Side chains at the interface of a minibinder and a Butyrivibrio Hpt domain

A phenylalanine, set among leucines and lysines on a helix, marked the binding site on our target, an Hpt domain-containing protein from Butyrivibrio. Facing it was a helical minibinder of 70 residues. Every structure and binding effect here was computed, and none was measured.

The target sequence: MNEEFKNDLINWGVNWEEVKERLVGNEDLVEKFMLKFLKDPSMEQLQSGLESSNAEEAFQGAHALKGVASNLAMEGNGFLADVKEITEILRPGTMDGAMEVYDRIRPKYDELISILKKYAE

The starting binder, our first lead: SEEARKYARDRAVLGVAFAELYRQAENGIPLEKVFDTFLFYRKYLKDRGNEAMVSFLDYVFDFLARVFYQ

A model of the two together, with the target as the first chain:
């Protein structure tokens, strides 16, 4: 287990003890799951839906991102809360207020991705 | 206690399932065969009534399928 990677994720706001417990104490597996998040398409789907004014597509991306972030305990000092918020804004098929929440999500997401890329091979 | 021993056994099986599913996906095992492995562990845990572990096993399989096979 790379302790610098773990510490960077904790500082970003991953609830490490929660995700470790979910993966039955296997910290090496936690590390592998976190790195594989780089391949998750949910944020790209959310962004694409917003850019094309397709609330249904944006909702599907947000809902998938919420699921991944929840299960990997990516709390992120408001990141998970903001993802939950935009999911509920988009659920009825409207985009009112979604971009303001997206603007809060994007920098937190980018910071997480930067950490993951730093430790990816 | 009997309940604690049962829980510990089920958690151990869940941990083995996670590691094996990840290893199979990482090694490029065809998704159909990874699904068969998933169903084996899923049935074991479901037959023992551990719905919370089944639910999270379902999530793990879905995540692995998404990030390795799409």
């Amino acid at each position: 287990m790379n302790e610098e990677f773990k510490n960077d994720l904790i500082n970003w706001g991953v609830n490490w003890e929660e995700v470790k417990e979910r993966l039955v104490g296997n910290e090496d597996l936690v590390e592998k799951f976190m790195l594989k998040f780089l391949k998750d398409p949910s944020m790209e789907q959310l962004q694409s839906g917003l850019e094309s004014s397709n609330a249904e597509e944006a909702f599907q991306g947000a809902h998938a991102l919420k699921g991944v972030a929840s299960n990997l305990a990516m709390e992120g000092n408001g990141f998970l809360a903001d993802v939950k918020e935009i999911t509920e804004i988009l659920r009825p098929g409207t985009m009112d207020g979604a971009m303001e929440v997206y603007d809060r999500i994007r920098p937190k997401y980018d910071e997480l991705i930067s950490i993951l890329k730093k430790y990816a091979e | 206690s009997e309940e604690a021993r049962k829980y510990a056994r089920d958690r151990a099986v869940l941990g083995v399932a996670f590691a094996e599913l990840y290893r199979q996906a990482e090694n490029g095992i065809p998704l159909e065969k990874v699904f068969d492995t998933f169903l084996f562990y899923r049935k074991y845990l479901k037959d023992r009534g551990n719905e919370a572990m089944v639910s999270f096993l379902d999530y793990v399989f879905d995540f692995l399928a998404r990030v390795f096979y799409q």

The first mutant carried L64W, in binder helix 3, where Leu64 rested against the target's Phe33. Computed binding went down sharply. No reliable binding pose emerged, perhaps because tryptophan was too bulky for that space.

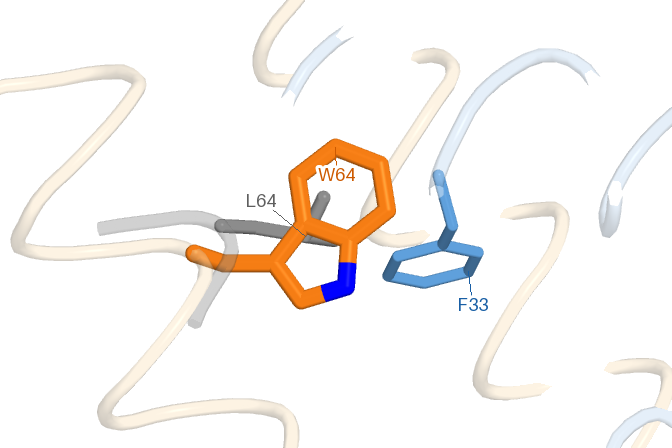
L64W beside target Phe33, with the old side chain gray, the new one orange and the target blue. These views use one predicted model apiece and draw its polar contacts as dashes; some don't hold up in repeat predictions, and the text doesn't count them.

Next came G15Q+F18V+R66K. In helix 1, Gly15 grazed target Val24 and Phe18 lay against Leu23 and Val24; in helix 3, Arg66 formed a salt bridge with target Asp40 and touched Pro41. Computed binding fell far, leaving no dependable model and no way to single out one edit.

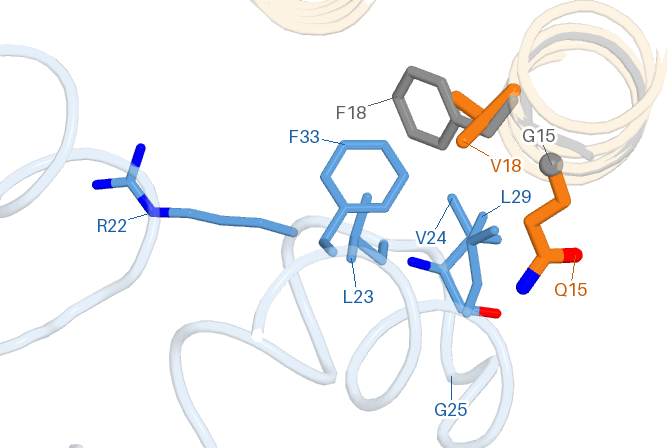
F18V and G15Q, overlaid on the lead's pose, near target Leu23, Val24 and Phe33.

F18I changed only Phe18, that neighbor of target Leu23 and Val24. Computed binding went up greatly, and this mutant became the current lead. Ile18 kept Leu23 but traded Val24 for the target's Leu29 and Phe33, suggesting that its compact, branched shape fitted this hydrophobic patch better than a flat ring.

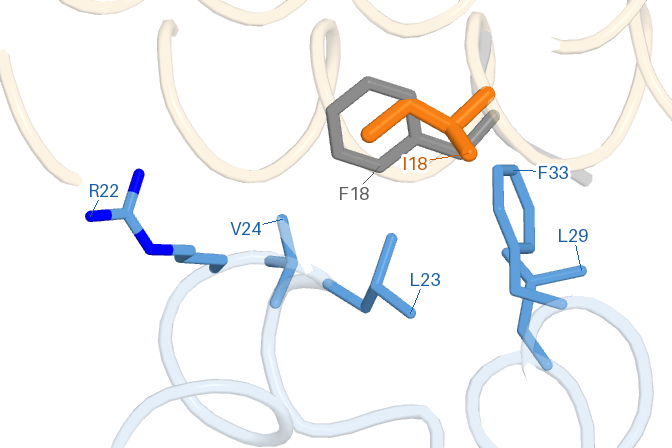
F18I among target Leu23, Val24, Leu29 and Phe33.

With Ile18 carried forward, Y22R+E26L+F68Y altered three more positions. Tyr22, in helix 1, had lain across target Leu29, Lys32, Phe33 and Lys36; Glu26 had paired with target Lys32, and Phe68, in helix 3, had touched target Lys36. The result was a large drop in computed binding, with no clear pose. Adding positive charge and removing negative charge beside two lysines may have contributed.

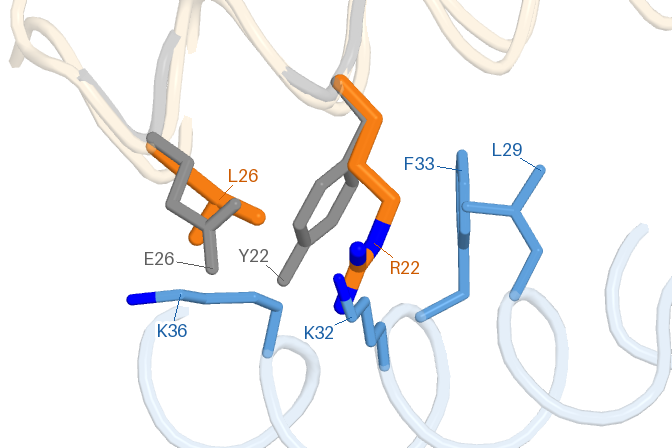
Y22R and E26L, overlaid on the lead's pose, near target Leu29, Lys32, Phe33 and Lys36.

R11F replaced a helix 1 arginine that held target Glu21 by both a salt bridge and a backbone hydrogen bond, while touching Val24. Computed binding went far down. The pose was uncertain, but phenylalanine could supply neither polar bond, which likely mattered.

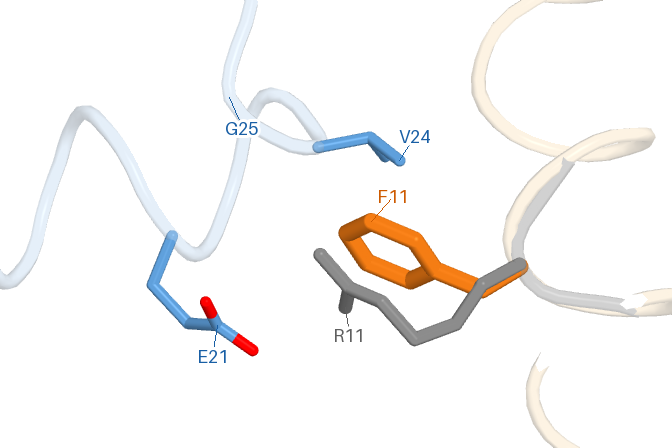
R11F, overlaid on the lead's pose, near target Glu21 and Val24.

In E26I+F56Y+F63Q, the partner of target Lys32 changed along with two helix 3 rings. Phe56 had touched target Arg22, Leu23 and Asn71, and Phe63 had covered target Phe33, Lys36 and Val68. Computed binding dropped steeply, and no settled complex appeared. A polar glutamine in the hydrophobic center was one plausible cause.

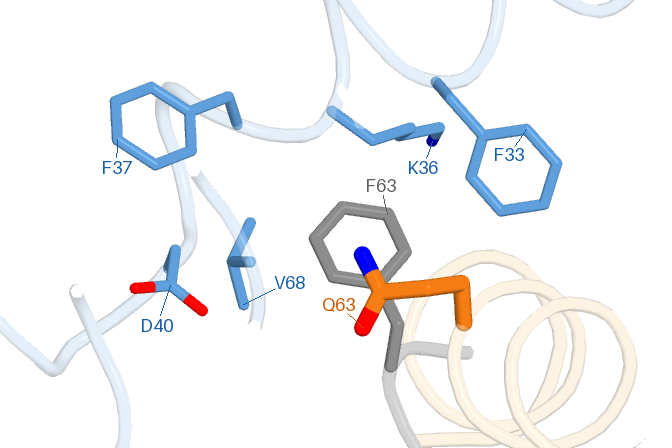
F63Q facing target Phe33, Lys36, Phe37 and Val68.

R66Q neutralized the binder residue beside target Asp40 and Pro41. This sent computed binding a long way down. Without a trustworthy pose, we could only infer that the salt bridge was missed.

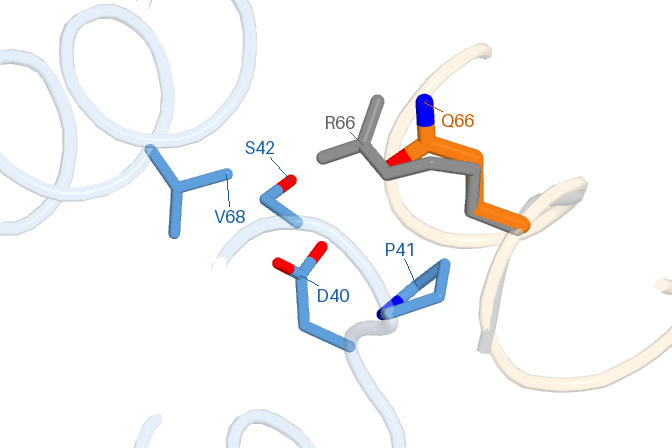
R66Q, overlaid on the lead's pose, near target Asp40 and Pro41.

A19V+V60A+F63R revisited the binder's Phe63, together with Ala19, which brushed target Leu29, and Val60, which met target Phe33. Computed binding fell heavily, and the binder could not be placed reliably. Arginine may have been costly to bury near target Lys36, and alanine offered less packing surface, though neither edit was tested alone.

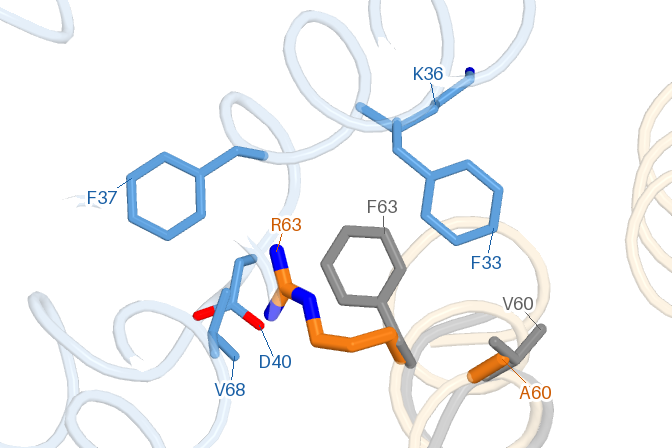
F63R and V60A, overlaid on the lead's pose, near target Phe33, Lys36 and Phe37.

R11M+Y59L+F68I spanned the interface, where Arg11 had held target Glu21, Tyr59 in helix 3 had leaned on target Val68 and Asn71, and the binder's Phe68 had met target Lys36. Down went computed binding, by a wide margin and without a clear pose. As with R11F, losing the arginine's polar bonds was a possible reason.

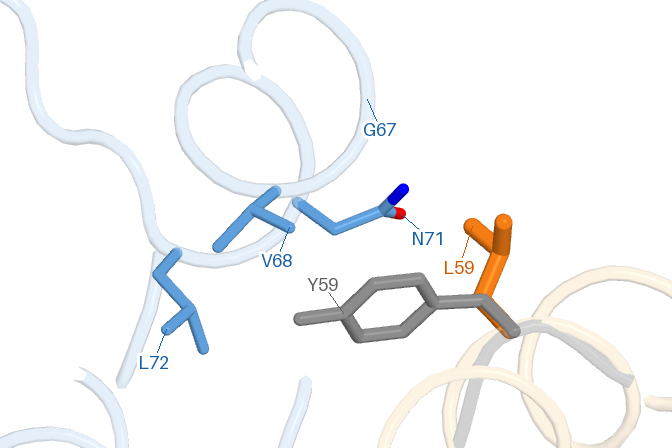
Y59L, overlaid on the lead's pose, near target Val68, Asn71 and Leu72.

F68W enlarged the binder ring resting on target Lys36. Computed binding declined sharply. The new contacts could not be resolved, but the broader indole may not have fitted along the lysine's carbon chain.

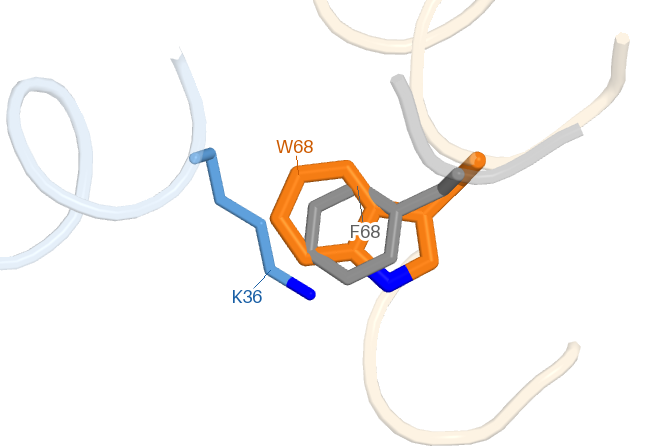
F68W beside target Lys36.

L64W then returned, replacing the leucine against target Phe33, now with Ile18 in the binder. Again computed binding went far down with no reliable pose, suggesting that room was limited in both backgrounds.

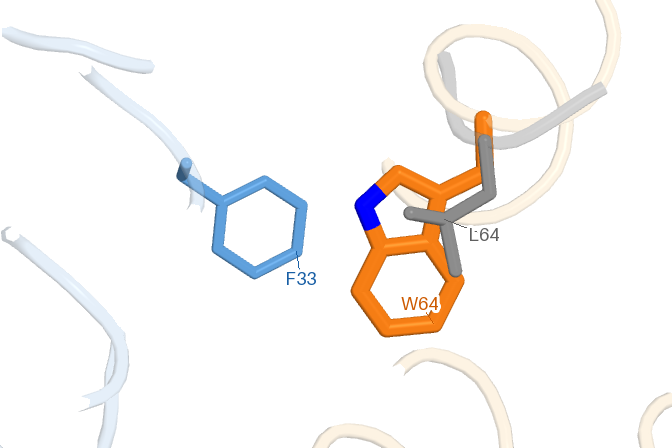
L64W next to target Phe33.

V67Q changed a helix 3 valine nestled against target Lys36, Lys39 and Asp40. The fall in computed binding was large, and the pose was undetermined. Although those neighbors were charged, their carbon stems probably suited a small hydrophobic partner.

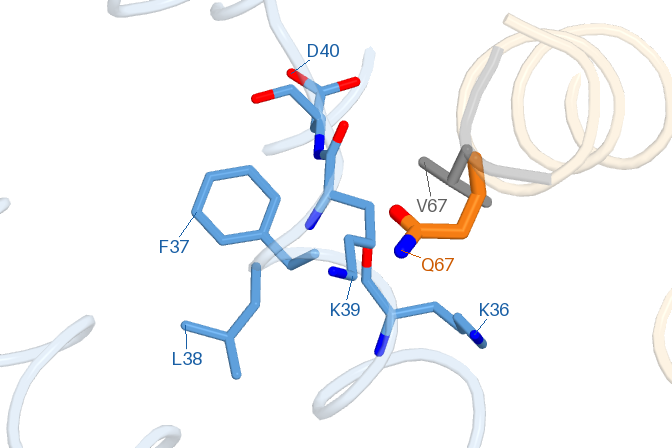
V67Q, overlaid on the lead's pose, near target Lys36, Lys39 and Asp40.

F35R lay in binder helix 2, where Phe35 had no consistent contact with the target. Computed binding went up, and Arg35 joined Ile18 in the current lead. The arginine had no lasting target partner either, so the contacts did not explain the gain.

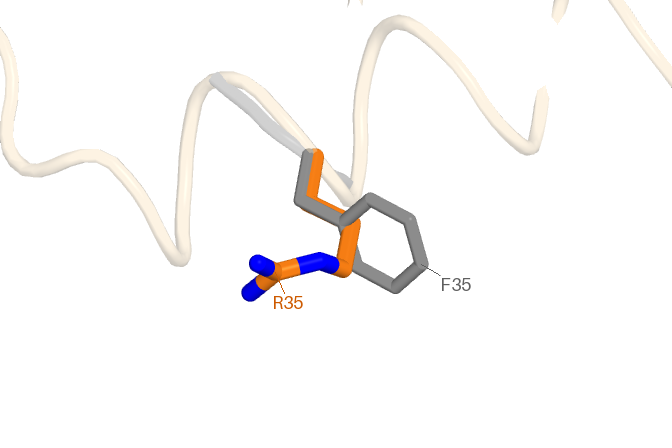
F35R, with no target residue near enough to draw.

G15M+I18L+V67E changed Gly15 at the edge of target Val24, Ile18 against target Leu23 and Phe33, and Val67 against target Lys36, Lys39 and Asp40. Computed binding sank far below the current lead's, with no convincing pose. Glutamate may have been repelled by Asp40, although altered packing along helix 1 could also have been responsible.

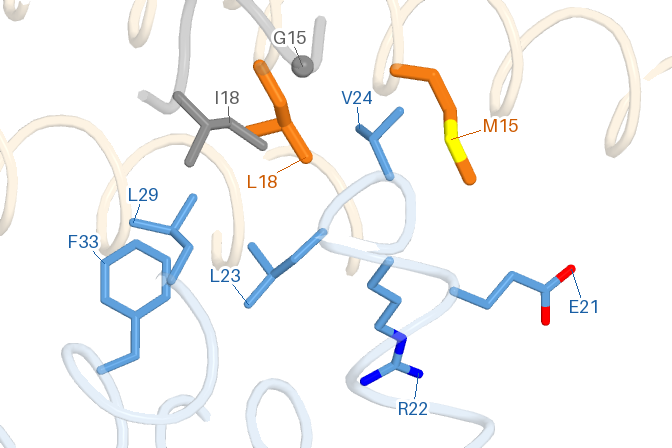
I18L and G15M near target Leu23, Val24, Leu29 and Phe33.

Y22E put an acid in place of the ring spanning target Leu29, Lys32, Phe33 and Lys36. Computed binding went down greatly. Glu22 did form salt bridges with both lysines, but the binder shifted. Its Tyr7 and Met53 reached target Val24 and its Phe56 reached target Phe33, while Arg11 lost both bonds to target Glu21 and Leu14 left target Val24. The new charge pairs apparently could not replace the ring's packing.

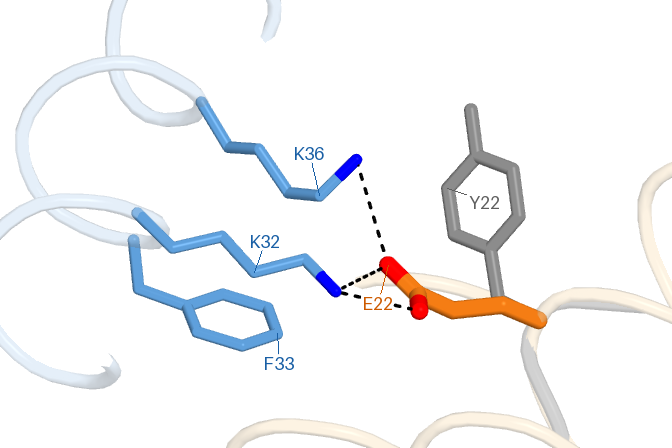
Y22E near target Lys32, Phe33 and Lys36, with the old binder overlaid on the new pose.

F56Q+Y59F+R66K ran along helix 3. Phe56 had touched target Arg22, Leu23 and Asn71; Tyr59, target Val68 and Asn71; and Arg66, target Asp40 and Pro41. Computed binding rose, and all three edits entered the current lead. Gln56 hydrogen-bonded to the backbone of target Arg22, Phe59 added target Leu72, and Lys66 preserved the arginine's contacts, salt bridge included. Elsewhere, Phe63 gained target Phe37, and Glu26 lost its bridge to target Lys32. The hydrogen bond and wider packing may both have helped, but no edit was isolated.

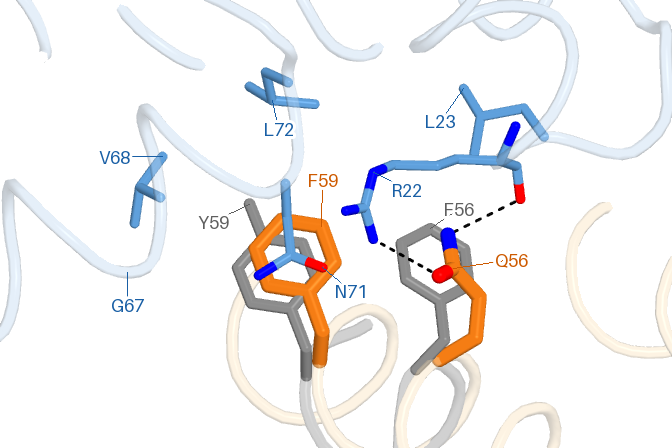
Y59F and F56Q near target Arg22, Val68, Asn71 and Leu72.

Y22Q substituted a neutral amide for the tyrosine on target Leu29, Lys32, Phe33 and Lys36. A steep fall in computed binding followed. Gln22 hydrogen-bonded to target Asn26 and Asp28 but kept only Leu29 of its old partners. Ile18 lost target Phe33, Phe63 lost target Phe37, and Phe59 traded target Val68 for Phe33. Arg11 added packing on target Glu21, while Glu26 came close to the target's like-charged Asp28. Once more, polar bonds seemed a poor exchange for the ring.

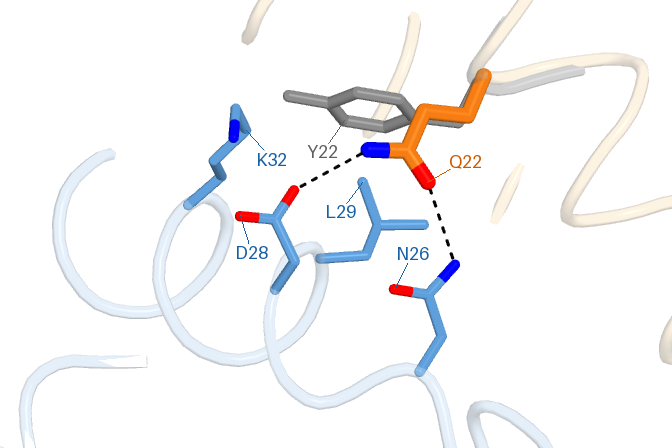
Y22Q near target Asn26, Asp28, Leu29 and Lys32, with the old binder overlaid on the new pose.

The best design overall carried F18I+F35R+F56Q+Y59F+R66K, with computed binding far above the start and a confidently predicted interface.

Its sequence: SEEARKYARDRAVLGVAIAELYRQAENGIPLEKVRDTFLFYRKYLKDRGNEAMVSQLDFVFDFLAKVFYQ

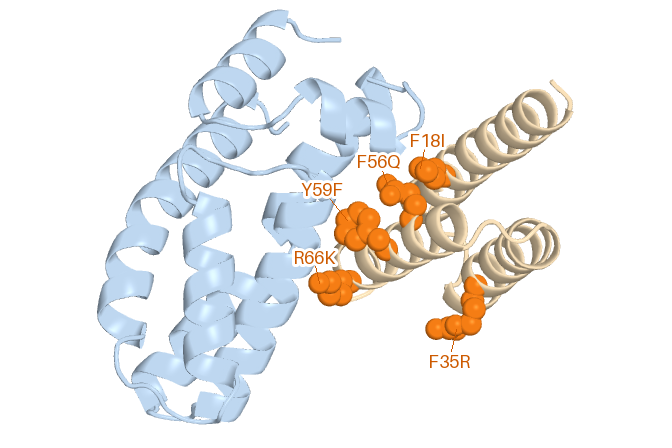
The whole final complex, with the target pale blue, the binder pale orange and side chains that differ from the start as orange spheres.

So what did this target want? The predictions favored a closely fitted hydrophobic cluster around its Phe33, supplied by the binder's branched Ile18, aromatic Tyr22 and Phe63, and aliphatic Val60 and Leu64. Nearby, they favored a small hydrophobic Val67 and a modest ring, Phe68, against target Lys36. At the edges they favored positive charge, with Arg11 facing target Glu21 and lysine or arginine at binder position 66 facing target Asp40. Gln56, bonding to the target backbone, and Phe59, reaching target Leu72, were supported only as part of a group, and the binder's Arg35 helped for reasons unseen.

The predictions argued against tryptophan at binder positions 64 and 68, removing the charge at 11 or 66, and swapping the packing at 22 or 67 for a flexible polar side chain. At position 22, even new salt bridges or hydrogen bonds left computed binding far lower.